# Designing a minibinder against a RES domain-containing protein

The target was a RES domain-containing protein from Chloroflexota.

Target sequence: MYPEDRVLVAYVPQPSDFDIIRRDGWYRIPQRFAPKGVHAEYLAFYFGSKFGGEKWAIHYYAPREGHELVRRRDLLPDQPNHPRADDIYYKVQLGPVQKLSQPIVSLRWRRVTFLHTTWDRFQDATEINDLFIEGGPYVDRLYATLKERGIYAERNYHVDGQSADHVVALSVPTRDGRVDVPYGDLPAGDKALLALAEALVQEIARQGGLAHWSGATRSLKGPG

Starting binder: SLSEFILNTQLLNVFKGYKDDEDISKVEKPYVIEIIPLLKEFLKIKRKGDPDDIPKLEELYDKIMKINKKLNKYIDKSDENDDDDQ

Predicted structure:
């Protein structure tokens, strides 16, 4: 599992829908909600009101093993007269269901339907709001590159991946201060991204190295 | 800081999907419809990144959260009553 692996948070309205996930190993998505396909490495299951003590939270996830397009009637043959029986759905194939060590709870947003996040956010989250991605792909790619070198940066995301040039996209705490990367400094292209990562490593060293690698933080044990 | 606000484009897409859900409650839908334009305005201003706009962002944030709190209160009350009847 890589920090940048994609997690799709998916609504589960009632226990019978979770029985399909747990026992039959699939989840259904109407095609209109994923017009470009399902590309997440994992699905995480957000429980609605009918789950008793587990309601309004994510307790479980599963790896995605694939998907196929089918009609709803093929998935749910006991409902042949359903108004959407002939609609096209993704049948998302799932590996074994896993339980989180701590649930991710809804504190602010009750009705969450299909939320995209990354594995590192998912592992670190305690509430739904912790799952949101605000930055563009270059922020996450720079983060992943730095992490491969043992550097755990703080990501400061903005919507649409385009923000005012001066706004900090990524920060690394150091012993003598911090290294900030504004959105205006994010390059286009992988070669320039690697060069930026090398320059950041050198600047971190000039500032006395990383500030923290221990202490109480969220589940990832990174500097906070 | 502008990054301290928890409102973003993914949240806007969540509310848009919720508005278009065929099974949305008639009571819940007006709250969702009211939030969407406020969230669009918030994100437009946030995207500019002008620190002078922080008070306007705070005003919009408070409006959005007030409506969402009412929506959540209805959702939670509806669930509580169902549990009590069972």
């Amino acid at each position: 599992m890589y920090p940048e692996d994609r997690v799709l948070v998916a609504y589960v309205p009632q226990p019978s829908d979770f029985d399909i996930i747990r026992r039959d190993g699939w989840y259904r998505i109407p095609q209109r909600f994923a017009p470009k396909g399902v590309h997440a490495e994992y699905l995480a299951f957000y429980f609605g009101s009918k789950f008793g003590g587990e309601k309004w939270a994510i307790h479980y996830y599963a790896p995605r093993e694939g998907h196929e397009l089918v009609r709803r009637r093929d998935l749910l043959p006991d409902q042949p007269n359903h108004p959407r029986a002939d609609d096209i759905y993704y049948k998302v194939q799932l590996g074994p269901v896993q339980k989180l060590s701590q649930p991710i709870v809804s504190l602010r947003w009750r009705r969450v339907t299909f939320l995209h996040t990354t594995w590192d956010r998912f592992q670190d989250a305690t509430e739904i709001n912790d799952l949101f991605i605000e930055g563009g792909p270059y922020v996450d790619r720079l983060y992943a590159t730095l992490k491969e070198r043992g550097i755990y940066a703080e990501r400061n995301y903005h919507v649409d991946g385009q923000s005012a040039d001066h706004v900090v996209a990524l920060s690394v705490p150091t012993r003598d201060g911090r290294v900030d990367v504004p959105y205006g400094d994010l390059p286009a292209g992988d070669k320039a991204l690697l060069a930026l990562a090398e320059a950041l490593v050198q600047e971190i060293a000039r500032q006395g190295g990383l500030a923290h690698w221990s202490g109480a933080t969220r589940s990832l044990k990174g500097p906070g | 800081s502008l990054s301290e606000f928890i409102l973003n484009t993914q949240l806007l897409n969540v509310f848009k999907g919720y508005k278009d859900d065929e099974d949305i409650s008639k009571v819940e839908k007006p709250y969702v419809i009211e939030i969407i334009p406020l969230l669009k305005e918030f994100l437009k201003i946030k995207r500019k990144g002008d620190p002078d706009d922080i008070p306007k962002l705070e005003e919009l944030y408070d409006k959005i959260m007030k409506i969402n709190k009412k929506l959540n209160k209805y959702i939670d009350k509806s669930d509580e009553n169902d549990d009590d009847d069972q």

Every structure and effect described here comes from a model that predicts and scores interfaces, not from measurement.

## 1. Asn72Tyr and Ile75Lys

With Asn72Tyr and Ile75Lys, predicted affinity decreased sharply. In the starting design, Asn72 hydrogen-bonded to the backbone of the target's Arg108, while Ile75 rested against the target's Trp56, Arg110 and Arg111. The mutant could not be placed reliably. A bulky ring may not have fitted, or lysine may have been repelled by the arginines, but we cannot separate the two.

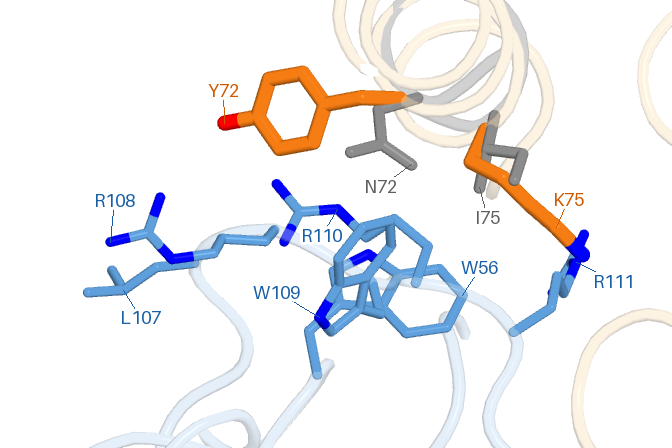
Asn72Tyr and Ile75Lys, laid onto the earlier pose near the target's Trp56 and Arg108 to Arg111, with old side chains gray, new ones orange and target residues blue. Only one of the repeated predictions is pictured each time, with dashes for its possible hydrogen bonds; the text goes by what most predictions agree on, which may be fewer bonds.

## 2. Lys46Phe

Lys46Phe was predicted to impair binding. The lysine, in helix 3, had formed a salt bridge with the target's Glu134. Phenylalanine, with no charge to offer, found no lasting partner, and the binder shifted, pulling its Ile6 off the target's Arg108.

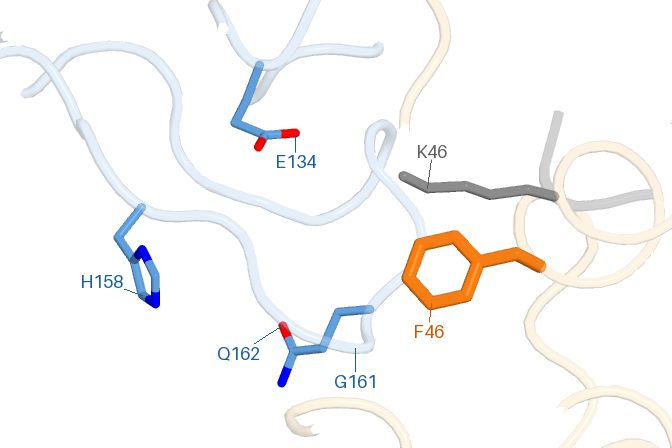
Lys46Phe near the target's Glu134, His158, Gly161 and Gln162.

## 3. Asn8Trp and Asp79Gln

The mutant combining Asn8Trp and Asp79Gln scored far below the incumbent, still our starting design. Asn8 had lain against the target's Phe132, and Asp79 against the target's Ser49. No trustworthy pose emerged, so the blame could lie with the large loop tryptophan, the lost negative charge, or both.

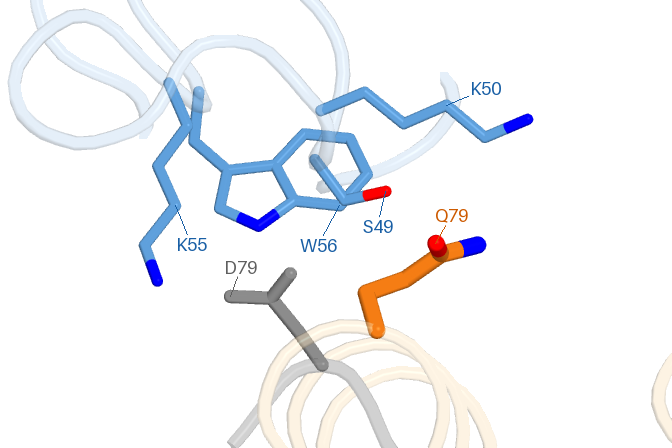
Asp79Gln near the target's Ser49, Lys50, Lys55 and Trp56.

## 4. Gly17Ser

Gly17Ser was predicted to be helpful, and this mutant became the incumbent. Neither residue made a persistent target contact, so direct interactions did not explain the gain. The pose did move: the binder's Val14 settled against the target's Val112, while the binder's Glu22 stopped packing against the target's Arg84. Perhaps replacing a flexible glycine steadied helix 2.

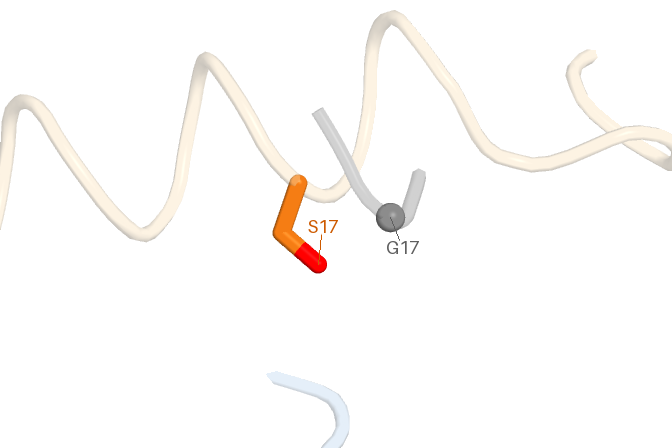
Gly17Ser, with no target residue close enough to draw.

## 5. Leu7Tyr

Leu7Tyr was inferior by the score. This loop leucine had nestled against the target's Trp109, whereas tyrosine only grazed the target's Glu134. In the shifted pose, the binder's Phe5 moved onto that tryptophan, but the binder's Gln10 lost a hydrogen bond to the backbone of the target's Ile133. The larger ring seemed to disturb its neighbours.

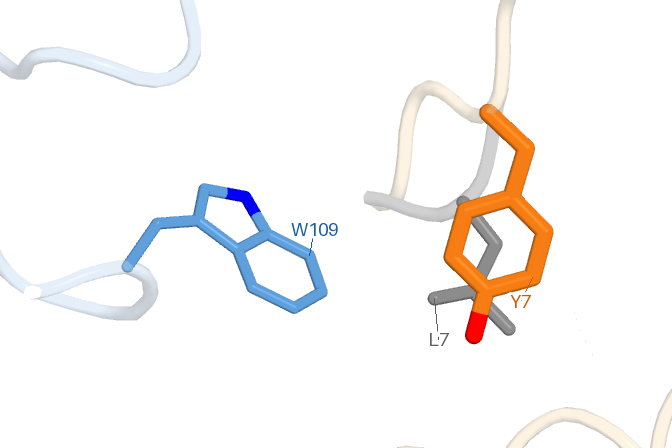
Leu7Tyr beside the target's Trp109.

## 6. Tyr18Thr

Predicted affinity decreased steeply with Tyr18Thr. From helix 2, the tyrosine had both lain against the target's Arg111 and hydrogen-bonded to it, a natural pairing of aromatic ring and arginine. Threonine kept a hydroxyl but apparently lacked the reach. The binder moved, and its Asp79 lost a salt bridge to the same arginine.

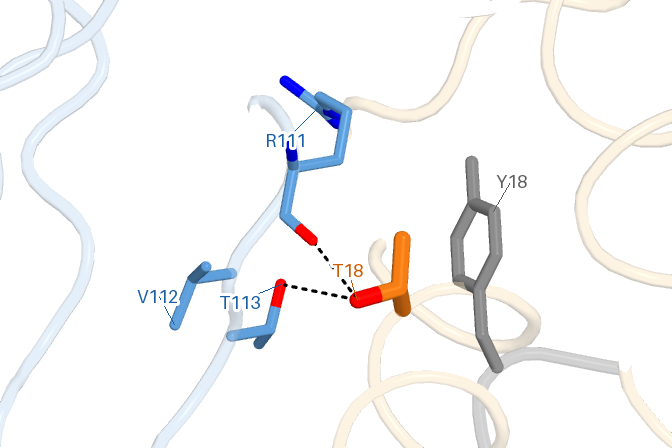
Tyr18Thr near the target's Arg111, Val112 and Thr113.

## 7. Ser3Ala and Phe5Tyr

Together, Ser3Ala and Phe5Tyr were predicted to improve binding, and both joined Gly17Ser in the incumbent. Phe5, in helix 1, had leaned on the target's Val159 and Gln162. Tyr5 instead met the target's Asn129 and hydrogen-bonded to its Glu127 and Asp130. A hydroxyl suits such an acidic patch, and position 3 made no regular target contact either way. That points toward the tyrosine, although alanine may have stabilized the helix, and neither mutation was tested alone.

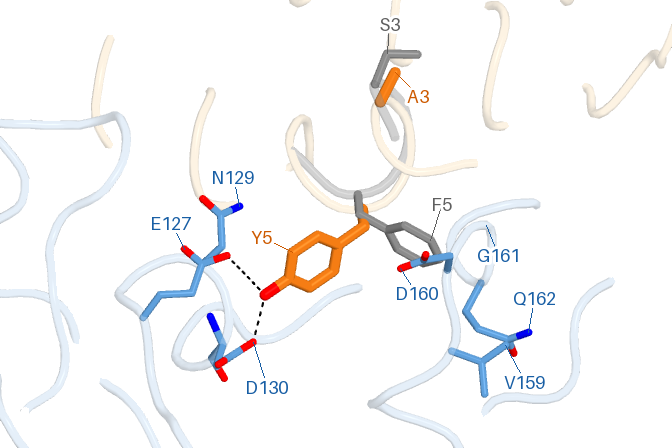
Ser3Ala and Phe5Tyr, with the target's Glu127, Asn129, Asp130 and Val159 to Gln162.

## 8. Ile75Leu

Ile75Leu scored below the new incumbent. In helix 4, isoleucine had touched the target's Trp56, Arg110 and Arg111; leucine retained only Arg110. The binder's Asp79 also lost its salt bridge to the target's Arg111. Since these side chains are isomers, shape probably mattered, beyond being hydrophobic.

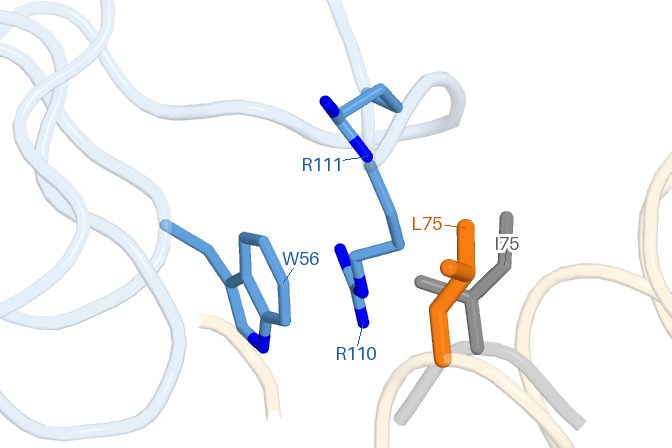
Ile75Leu beside the target's Trp56, Arg110 and Arg111.

## 9. Leu7Tyr

On the updated incumbent, Leu7Tyr was predicted to be very harmful. This time tyrosine stayed against the target's Trp109, as leucine had. However, the binder's Tyr5 lost its packing against the target's Asn129 and its hydrogen bonds to the target's Glu127 and Asp130 backbone. In both backgrounds, then, the cost appeared to come from unsettling nearby residues.

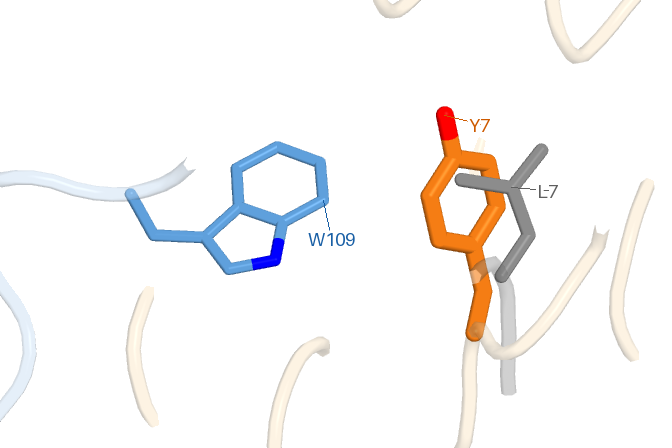
Leu7Tyr with the target's Trp109.

## 10. Asn68Gly

Asn68Gly was markedly inferior by the score. The asparagine had hydrogen-bonded to the backbone of the target's Arg108 and pressed against its Trp109. Glycine kept only glancing contacts, and the pose shifted. Losing the side chain removed a likely anchor and may also have loosened helix 4.

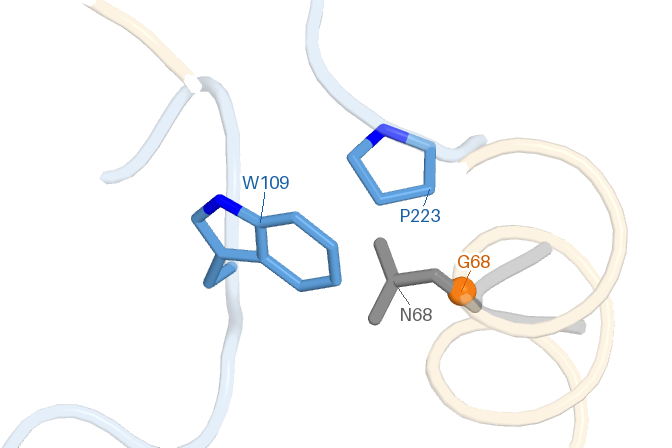
Asn68Gly near the target's Trp109 and Pro223, with the old binder laid onto the new pose.

## 11. Tyr18Thr and Lys46Phe

Pairing Tyr18Thr with Lys46Phe was predicted to impair binding severely. Thr18 scarcely reached the target's Arg111. Lys46, which by now hydrogen-bonded to the target's Ser163, gave way to a ring resting on the target's Pro173. The binder shifted, and its Tyr5 lost its hydrogen bonds to the target. Each mutation had already scored poorly alone, so both may have contributed.

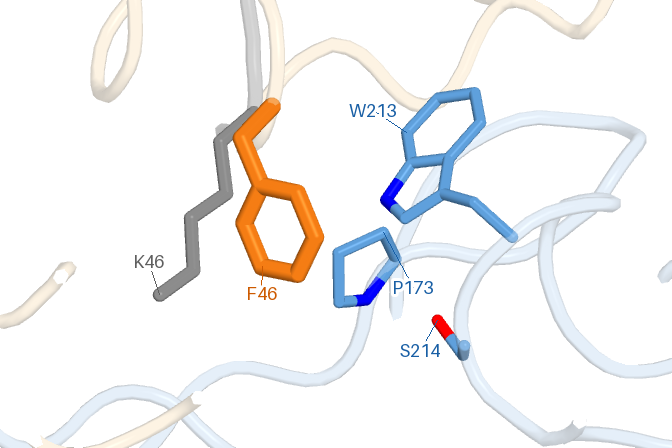
Lys46Phe near the target's Pro173, Trp213 and Ser214, with the old binder laid onto the new pose.

## 12. Tyr18Thr and Glu28Gln

Tyr18Thr with Glu28Gln scored far below the incumbent. Both positions faced the target's Arg111. Thr18 still packed there but made no hydrogen bond, and neutral Gln28 could not keep the glutamate's salt bridge. The binder's Asp79 lost its bridge too, leaving that arginine poorly held.

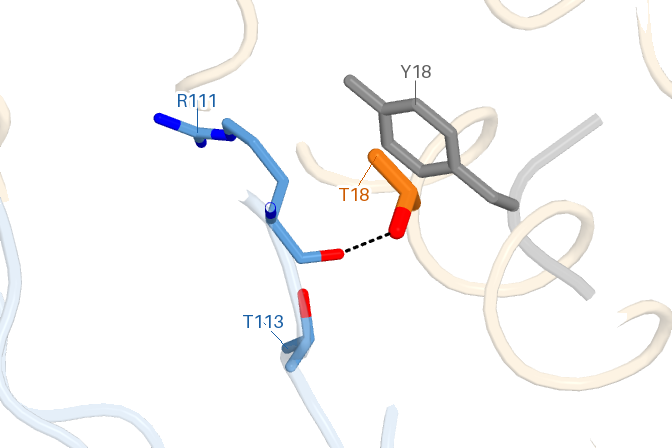
Tyr18Thr near the target's Arg111 and Thr113.

## 13. Tyr18Thr

With Tyr18Thr alone on this incumbent, predicted affinity decreased. Once more, a ring and a hydrogen bond were exchanged for a faint touch on the target's Arg111. The loss was milder than in the two preceding mutants, suggesting that Lys46Phe and Glu28Gln had each added a cost.

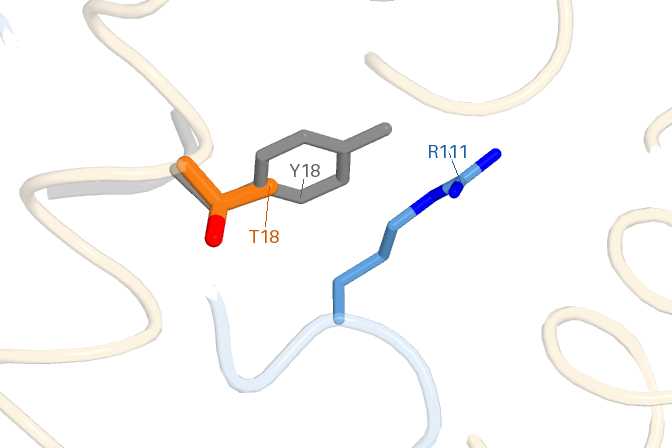
Tyr18Thr beside the target's Arg111.

## 14. Ser1Asp and Tyr74His

The combination of Ser1Asp and Tyr74His was predicted to be harmful. Ser1 had only brushed the target's Asp160, and Asp1 held no contact. Position 74, in helix 4, had no consistent target partner before or after. Repulsion between the aspartates was conceivable, but the contacts left this result unexplained.

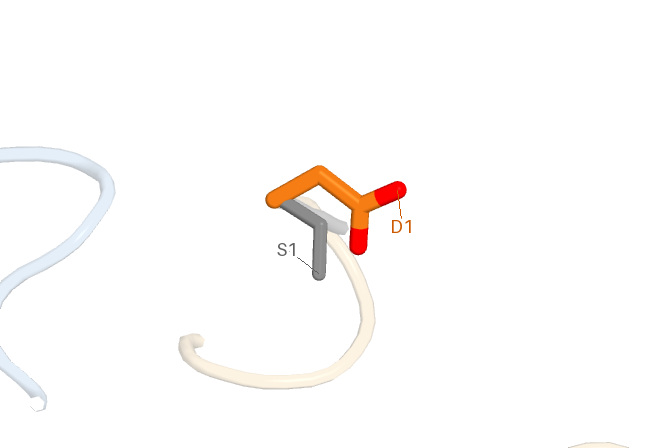
Ser1Asp, with no target residue near enough to show.

## 15. Met65Leu

Met65Leu lowered predicted affinity substantially. From helix 4, methionine had fitted against the target's Arg108 and Trp109, which leucine hardly touched. Farther away, the binder's Tyr5 lost its hydrogen bond to the target's Glu127. The site seemed to need methionine's longer, flexible chain.

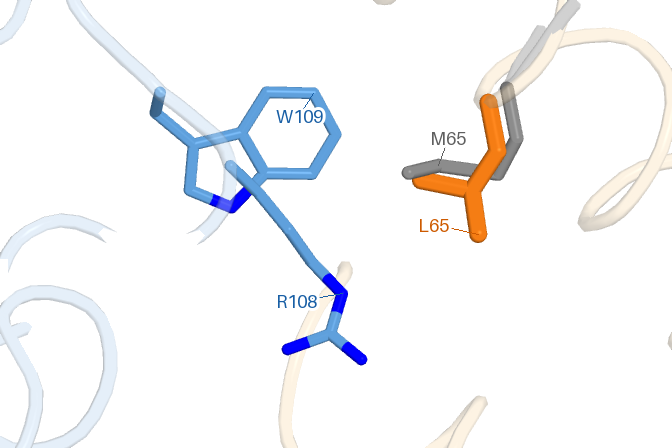
Met65Leu beside the target's Arg108 and Trp109.

## What the target wants

The best design carried Ser3Ala, Phe5Tyr and Gly17Ser. It scored far above the start, with a confidently predicted interface.

Final binder: SLAEYILNTQLLNVFKSYKDDEDISKVEKPYVIEIIPLLKEFLKIKRKGDPDDIPKLEELYDKIMKINKKLNKYIDKSDENDDDDQ

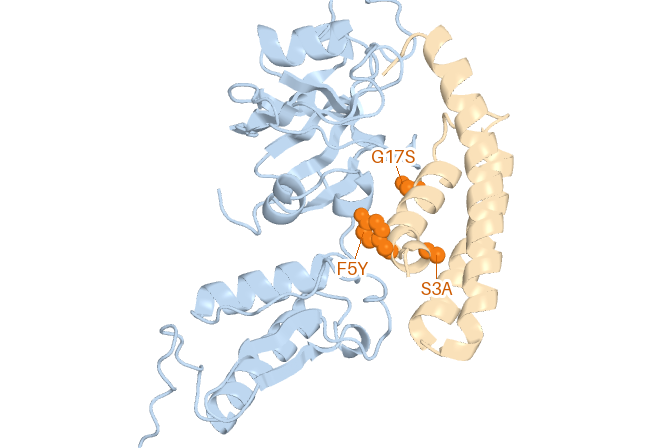
The final complex, with the target pale blue, the binder pale orange and side chains that differ from the start as orange spheres.

The predictions favored a close fit around the target's loop from Arg108 to Arg111. Its Trp109 was surrounded by the binder's hydrophobic Ile6, Leu7, Leu11, Phe15 and Met65, while the binder's Asn68 and Asn72 hydrogen-bonded to the loop's backbone. The target's Arg111 was best served by the binder's aromatic Tyr18, acidic Glu28 and Asp79, and branched Ile75. The binder's Asp76 paired with the target's Arg110.

Elsewhere, the predictions favored lysine over phenylalanine at binder position 46, serine over glycine at 17 and, alongside Ala3, a tyrosine at 5 reaching the target's acidic patch. They argued against enlarging binder position 7, shortening 18 or 68, and removing negative charge near the target's arginines. Even a seemingly conservative leucine at binder position 65 or 75 was disfavored.